Side-chain replacements in a minibinder against the toxin HicA

The binder covered a surface of the bacterial toxin HicA formed by a helical stretch, an arginine on a strand and several loops. The helical part offered hydrophobic side chains, a glycine and a lysine, while the loops contributed histidines, asparagines and a serine. The binder, a chain of 82 residues, lay against this surface mainly through its first helix.

Target sequence: MINPLTPRDIVQKLRALGFSGPYPGGNHQYMVKGSLKVRIPNPHHGQTISVGLVNKIIRQAGLTEEEWEKA

Starting binder sequence: MKKFSEDEKNLLDLAYYEADEIDDPTDEEYEEVFEELMKEYGIKRFVKISLRILKKYKAYPGFDPKLMKNFEKFVKKNKLNQ

The predicted pose of the binder on its target:
Amino acid sequence: MINPLTPRDIVQKLRALGFSGPYPGGNHQYMVKGSLKVRIPNPHHGQTISVGLVNKIIRQAGLTEEEWEKA
Amino acid sequence: MKKFSEDEKNLLDLAYYEADEIDDPTDEEYEEVFEELMKEYGIKRFVKISLRILKKYKAYPGFDPKLMKNFEKFVKKNKLNQ
């Protein structure tokens, strides 16, 4: 089950799944694994990152929901 | 964002996420952001959720004025196509 997460939670998940980073970028940090590059979202108004955007991150990372949840 | 539904929060987060990739986006670049978002949602769903956001966002602080101006413009242009 995909839940809202903080940017730190997203970084921790991606790192556990083999991504390196985060690295500085223009307006946001990014993480990489092979040819895949995933931008780390910025929260607005101090909020967590919503489920819809977390799902987009999972897809950009080339991951299944199951792989994401196990990390 | 407790006064926005989950669908509304998702759309707003995605819009900000894509716009954040661009340093100081132009009006045309904002249009591209919303074009892609509408493609992901489908026209009917995008317009429905967007109109709910646009009806109420001005009651709350912290919205990026240029993003919201372009959001309003984009939705007005496309609501006739649903």
């Amino acid at each position: 089950m995909i839940n809202p997460l903080t940017p730190r939670d997203i970084v921790q998940k991606l790192r556990a799944l083999g991504f390196s980073g985060p690295y500085p970028g223009g307006n946001h940090q990014y993480m990489v694994k092979g040819s895949l590059k995933v931008r780390i979202p910025n929260p607005h108004h101090g909020q967590t990152i919503s489920v819809g955007l977390v799902n987009k991150i999972i897809r950009q990372a080339g991951l299944t929901e199951e792989e994401w949840e196990k990390a | 964002m407790k006064k926005f539904s989950e669908d509304e929060k998702n759309l707003l987060d995605l819009a900000y996420y894509e716009a954040d990739e661009i340093d100081d986006p132009t009006d045309e670049e904002y249009e591209e952001v919303f074009e892609e978002l509408m493609k992901e949602y489908g026209i009917k769903r995008f317009v429905k959720i967007s109109l709910r956001i646009l009806k109420k966002y001005k009651a709350y602080p912290g919205f990026d004025p240029k993003l919201m101006k372009n959001f309003e413009k984009f939705v007005k242009k496309n609501k006739l196509n649903q």

All structures and effects described here were computed, with each design judged at its predicted interface, and none was measured. Each step was made on the baseline, meaning the best design up to that point, and was compared with it.

Step 1. E21→D appeared to have no effect on predicted binding to the target. In the binder's first helix, E21 had rested against the target's R39 and formed a salt bridge with it. Aspartate carries the same charge on a side chain one methylene shorter, and it kept both interactions. The position evidently did not require the full reach of glutamate. The starting design remained the baseline.

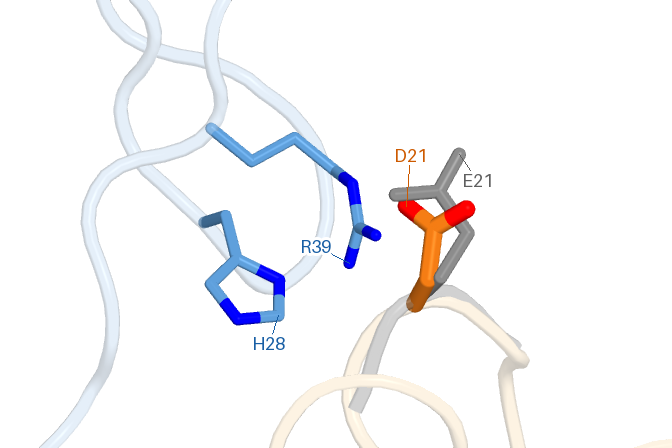
E21→D near the target's H28 and R39, with the old side chain in gray, the new one in orange and the target's residues in blue. In every panel, a dashed line is a polar contact in that particular model; the text counts only contacts that most of the models share.

Step 2. Carrying L14→M and Y17→E together, the binder was predicted to hold the target far more loosely, and no reliable bound arrangement emerged. Both residues belonged to the first helix. L14 had packed against the target's L53 and K56. Y17 had lain among the target's R39, P41, L53, K56 and I57, with hydrogen bonds to R39 and Q60. Methionine preserves the hydrophobic character of leucine, whereas glutamate puts a charge in place of an aromatic ring. The tyrosine replacement was therefore the likelier cause, although this step could not separate the two. Neither was kept.

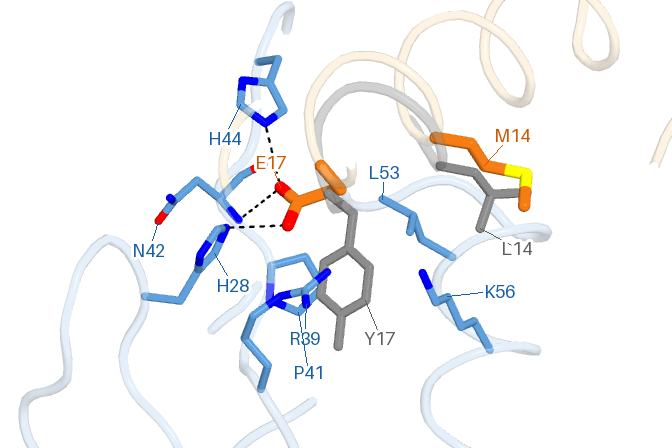
L14→M and Y17→E, with target residues including R39, P41, L53 and K56.

Step 3. In the L14→Q variant, predicted recognition of the target was poorer. Glutamine formed a hydrogen bond with the target's K56 but gave up the packing that leucine had made against L53 and K56. A lysine has a long hydrocarbon stem beneath its charged tip, so it can form a nonpolar patch with a neighboring leucine. Covering that patch was probably worth more than the new polar contact. L14 was retained.

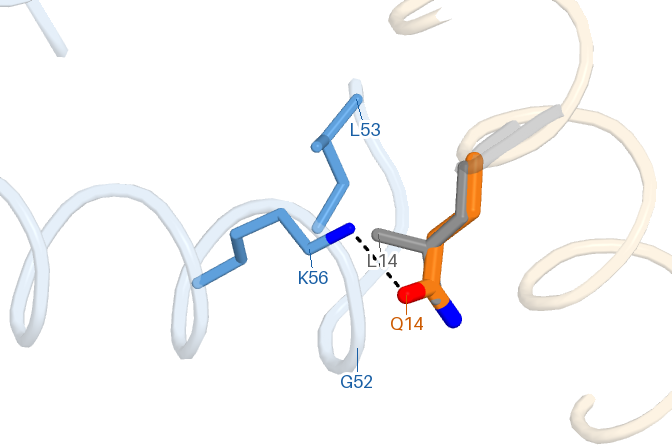
L14→Q beside the target's G52, L53 and K56.

Step 4. The D20→E variant's predicted affinity rose above that of the baseline. Near the end of the binder's first helix, D20 had hydrogen-bonded to the target's H44 and, through its own backbone, to N27. Glutamate preserved these bonds, added hydrogen bonds to the target's H28 and N42, and packed against H28. The extra methylene presumably carried the carboxylate far enough to reach the hydrogen-bond donors on both loops. Elsewhere, a salt bridge between the binder's E40 and the target's K56 disappeared, but the balance was still favorable. E20 entered the baseline.

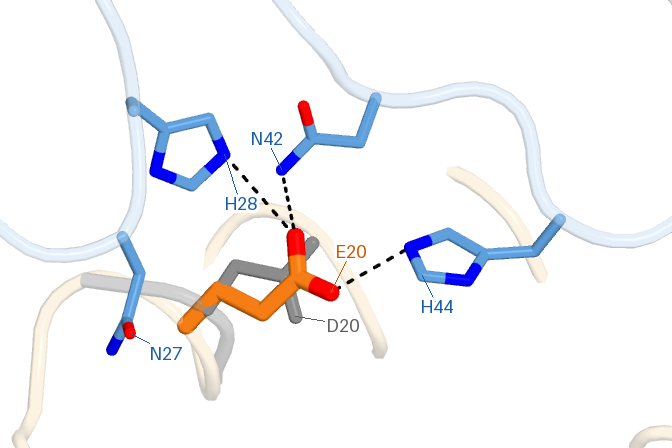
D20→E among the target's N27, H28, N42 and H44.

Step 5. With N10→T introduced, the computed affinity of the binder for the target rose. Threonine, in the first helix, made the same contacts as asparagine: hydrogen bonds to the target's S50 and to the backbone of G52, and packing against G52. The visible difference lay one helical turn away, where the binder's E6 now packed against the target's V51 and hydrogen-bonded to its backbone. Glycine has no side chain and permits a close approach, so a compact hydroxyl-bearing residue may have let this end of the helix settle better against the target. T10 was carried forward with E20.

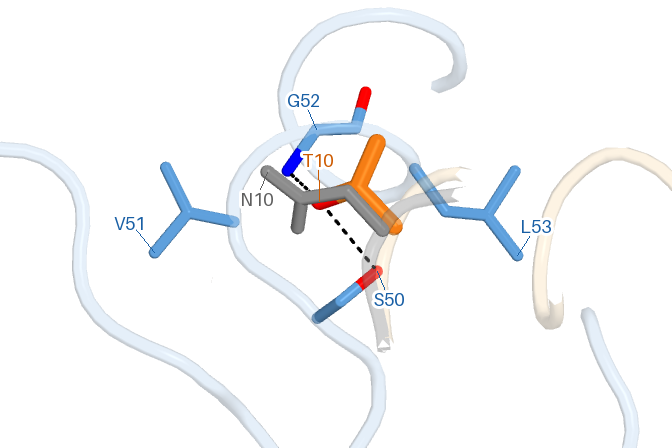
N10→T facing the target's S50, V51, G52 and L53.

Step 6. According to the model, binding after G62→D moved neither up nor down relative to the baseline. G62, in a binder loop, had only grazed the target's H45. The variant formed a hydrogen bond to H45, but it came from the backbone of residue 62 and not from the new carboxylate. Such a bond at the rim of the interface, where water probably competes for the same groups, may be worth little. The baseline kept its glycine.

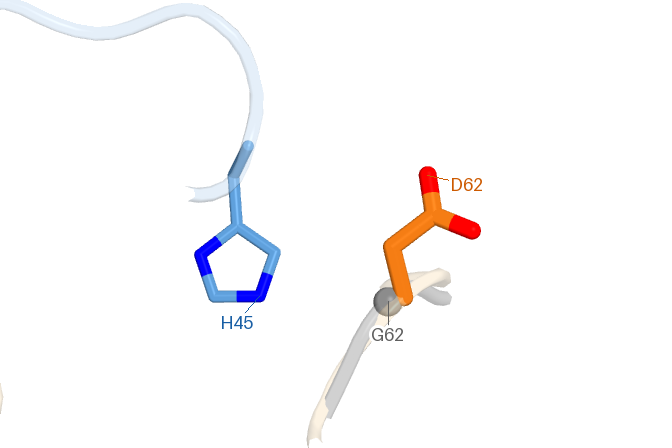
G62→D near the target's H45.

Step 7. T10→E appeared to impair predicted binding to the target. Glutamate still packed against the target's G52 and bonded to its backbone, but the hydrogen bond to S50 was lost. Neighbors on the binder helix also let go: E6 lost its hold on the target's V51, and K9 no longer packed against S50. The long, charged side chain probably fitted poorly at this close approach and disturbed the seating of the helix. T10 stayed in place.

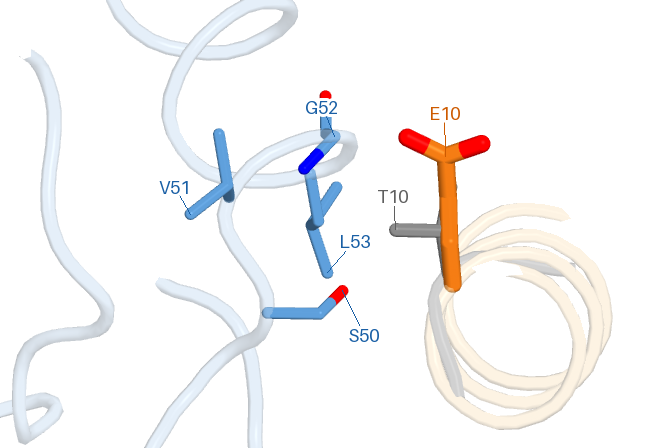
T10→E beside the target's S50, V51, G52 and L53.

Step 8. With T10→H and D23→L combined, the binder was modelled as binding far more loosely, and it could not be placed on the target with confidence. T10 had been engaged with the target's S50 and G52, while D23, in the loop after the first helix, had only brushed N27. A bulky imidazole at position 10 would plausibly crowd a site where the smaller asparagine and threonine had fitted. However, D23→L also exchanged a charged loop residue for a hydrophobic one, and its share of the loss was unknown. Both replacements were discarded.

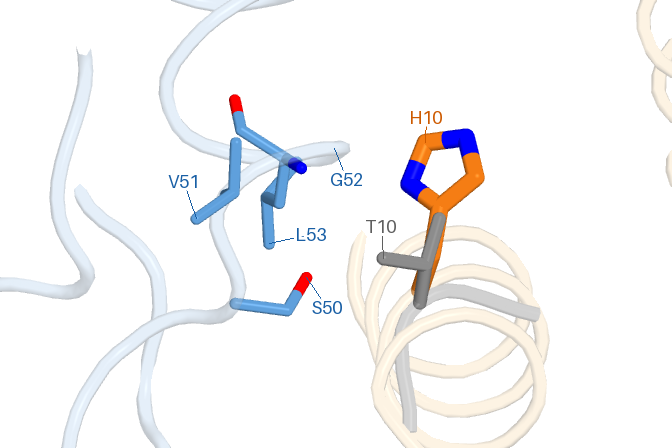
T10→H with the target's S50, V51, G52 and L53.

Step 9. In the Y17→S variant, predicted recognition of the target was much poorer, with no dependable model of the complex. In the baseline, Y17 packed against the target's H28, R39, P41, L53, K56 and I57. Its backbone hydrogen-bonded to R39, and its side chain to Q60 and the backbone of R39. Serine retains a hydroxyl but has neither the ring to fill this space nor the length to reach the same partners. Because it was made alone, this replacement gave direct evidence that the modelled interface depended on the tyrosine. Y17 was kept.

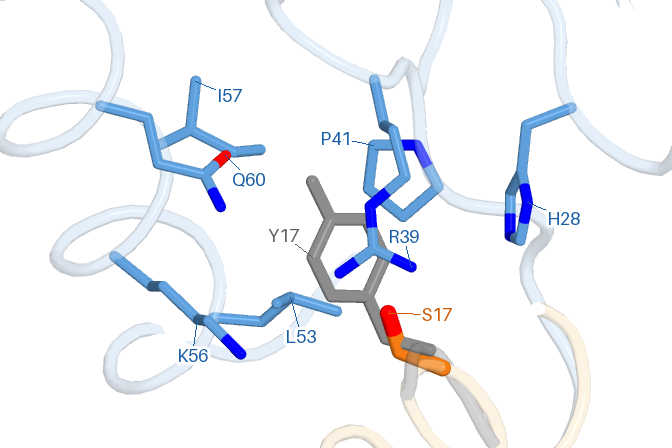
Y17→S amid the target's H28, R39, P41, L53, K56, I57 and Q60.

Step 10. The predicted affinity of the variant bearing Y16→L and E18→R sank far below that of the baseline. At position 16 of the first helix, leucine packed against the target's H44 as tyrosine had. At position 18, salt bridges with the target's R39 and K56 gave way to a positive charge close to K56. The binder's T10 also lost its hydrogen bond to S50, and Y17 lost its packing against H28 and I57. New contacts from the binder's E20 to N42 and from its G62 backbone to H45 did not compensate. Charge repulsion was a plausible cause, but the smaller side chain at position 16 could also have contributed. The baseline was unchanged.

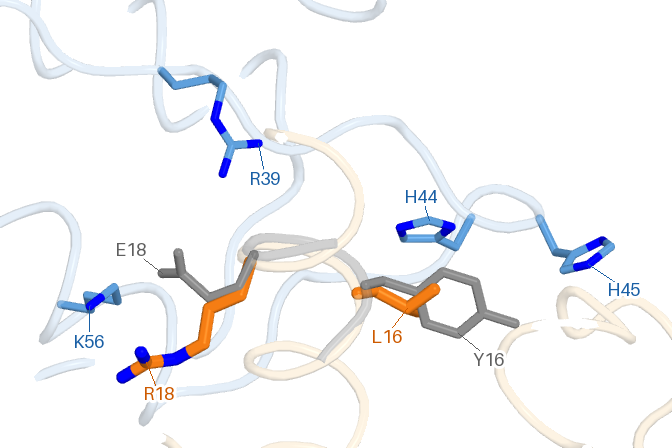
Y16→L and E18→R with the target's R39, H44, H45 and K56.

Step 11. With M1→N and E21→K introduced, the computed affinity of the binder rose. The binder's N-terminal residue made no lasting contact with the target as either methionine or asparagine. K21 still packed against the target's R39, but the former salt bridge was replaced by two positive charges in proximity. These contacts did not explain the gain, and neither replacement was tested alone. The result did suggest that the salt bridge at position 21 was dispensable; packing against R39 was the feature shared by glutamate, aspartate and lysine. N1 and K21 both joined the baseline.

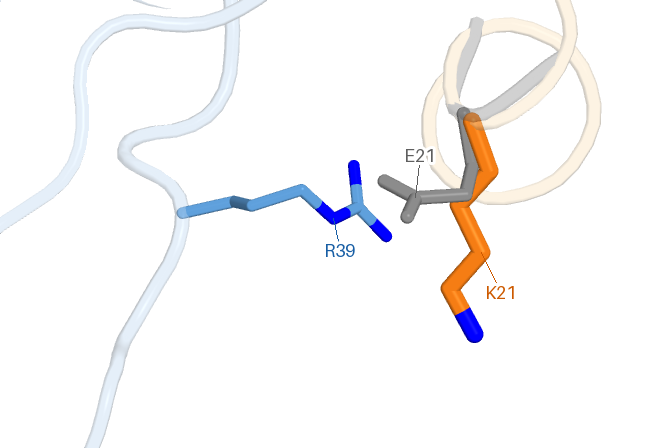
E21→K next to the target's R39.

Step 12. According to the model, binding after T10→E, now made on the baseline containing N1 and K21, moved downward. As in step 7, glutamate kept its contacts with the target's G52 but lost the hydrogen bond to S50, while the binder's E6 released V51 and K9 ceased to pack against S50. The same pattern in a second background strengthened the inference that position 10 needed a compact side chain. Threonine was retained.

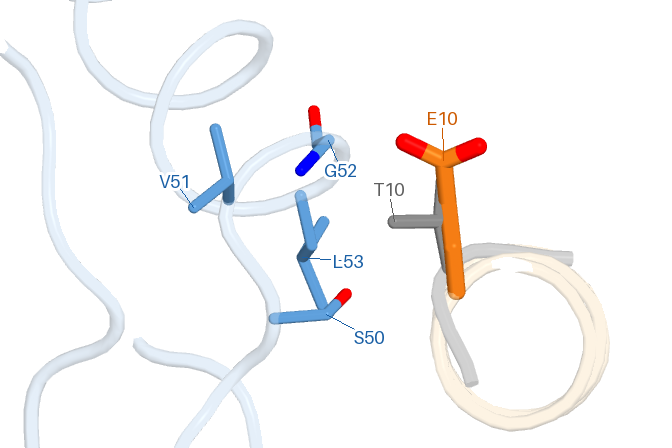
T10→E and the target's S50, V51, G52 and L53.

Step 13. Y17→H together with E20→Y appeared to impair predicted binding severely, leaving no credible bound orientation. Histidine is aromatic, but it is smaller and more polar than tyrosine and would probably fill less of the space between the target's P41, L53 and I57. At position 20, tyrosine removed the carboxylate that had bonded to the target's H28, N42 and H44, and put a large ring in its place. Either replacement could have been damaging, and their effects could not be apportioned. Neither was adopted.

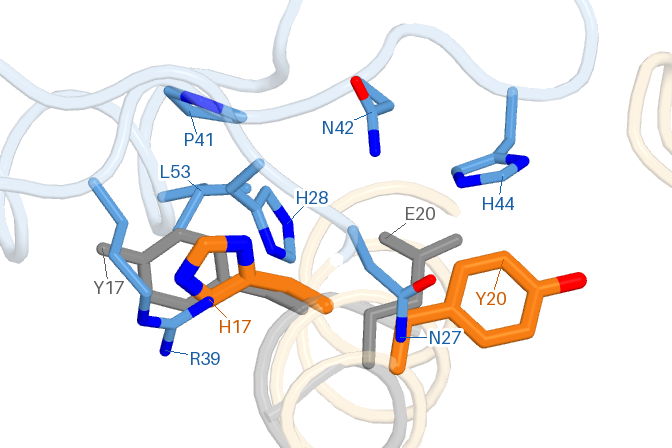
Y17→H and E20→Y laid onto the baseline's pose, with target residues including H28, R39, P41, N42, H44 and L53.

Step 14. Carrying K9→H, the binder was predicted to hold the target about as well as the baseline did. K9, in the first helix, had hydrogen-bonded to both the side chain and the backbone of the target's T48 and had packed against S50. Histidine kept only the packing. The bonds to T48 thus seemed to contribute little, as is common for the flexible, solvated tip of a lysine. K9 remained in the baseline.

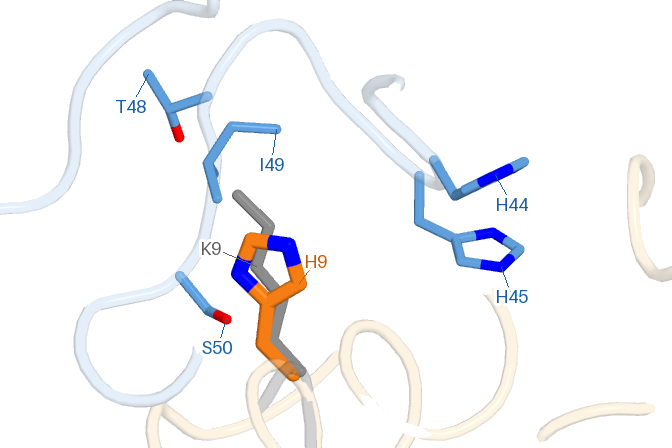
K9→H near the target's T48, I49 and S50.

Step 15. In the variant with E20→Y and K21→Y, predicted recognition of the target was much poorer, and the binder's position became uncertain. The replacements removed the carboxylate held among the target's H28, N42 and H44, along with the lysine lying against R39. Adjacent aromatic rings may have been too bulky for this polar region. E20→Y had also been present in step 13, which made it a suspect, but it was never examined by itself. E20 and K21 were kept.

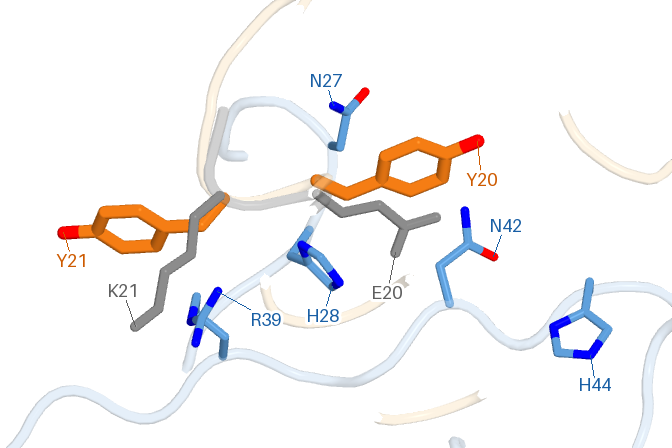
E20→Y and K21→Y with the target's N27, H28, R39, N42 and H44.

Step 16. The I22→N variant's predicted affinity stayed about level with that of the baseline. I22, in the loop following the binder's first helix, had made only marginal contact with the target's N27. The variant formed a hydrogen bond to N27 through its backbone, so the new amide side chain had no direct part in it. As at position 62, an added backbone bond at the periphery brought no clear benefit, and the replacement was not carried forward.

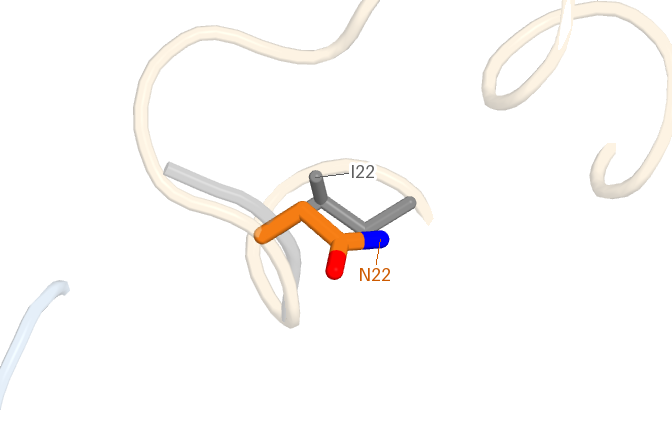
I22→N, with no target residue close enough to be drawn.

The best design overall was the baseline established in step 11. It differed from the starting binder by M1→N, N10→T, D20→E and E21→K, and its predicted binding was far better, with a confidently modelled interface.

Final binder sequence: NKKFSEDEKTLLDLAYYEAEKIDDPTDEEYEEVFEELMKEYGIKRFVKISLRILKKYKAYPGFDPKLMKNFEKFVKKNKLNQ

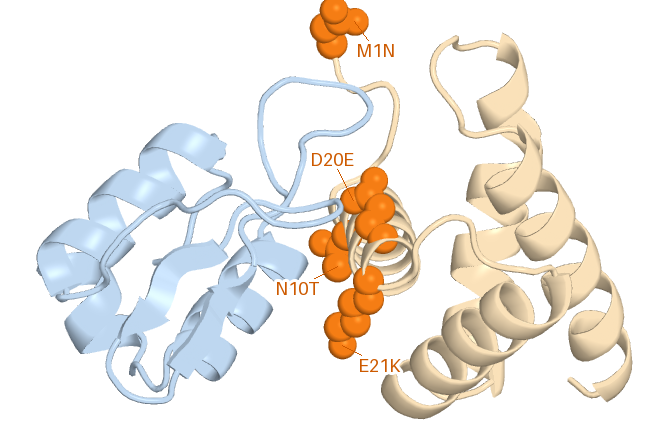
The whole final complex, with the target in pale blue, the binder in pale orange and the side chains that differ from the start as orange spheres.

Against this surface of HicA, the predictions favored an interface carried by one face of the binder's first helix. At its center they favored tyrosine at position 17, set among the target's R39, P41, L53, K56 and I57, with a hydrophobic leucine at position 14 covering L53. At one end, a compact polar residue at position 10, with threonine the best of those tried, suited the target's S50 and G52 and accompanied the contact of the binder's E6 with V51. At the other, glutamate at position 20 had the reach to engage the target's H28, N42 and H44. The binder's D13 against S50 and L53 was never varied, and its Y16 against H44 and E18 against K56 were replaced only together, so keeping all three was the cautious choice.

The predictions disfavored shrinking the side chain at position 17, putting polar glutamine at position 14 and placing a long acidic residue at position 10. On the weaker evidence of paired replacements, they also argued against rings at positions 10 and 20 and a positive charge at position 18. Binder positions 9, 21, 22 and 62 were more tolerant, and hydrogen bonds gained or lost at the edge of the interface mattered little beside the fit of the central side chains.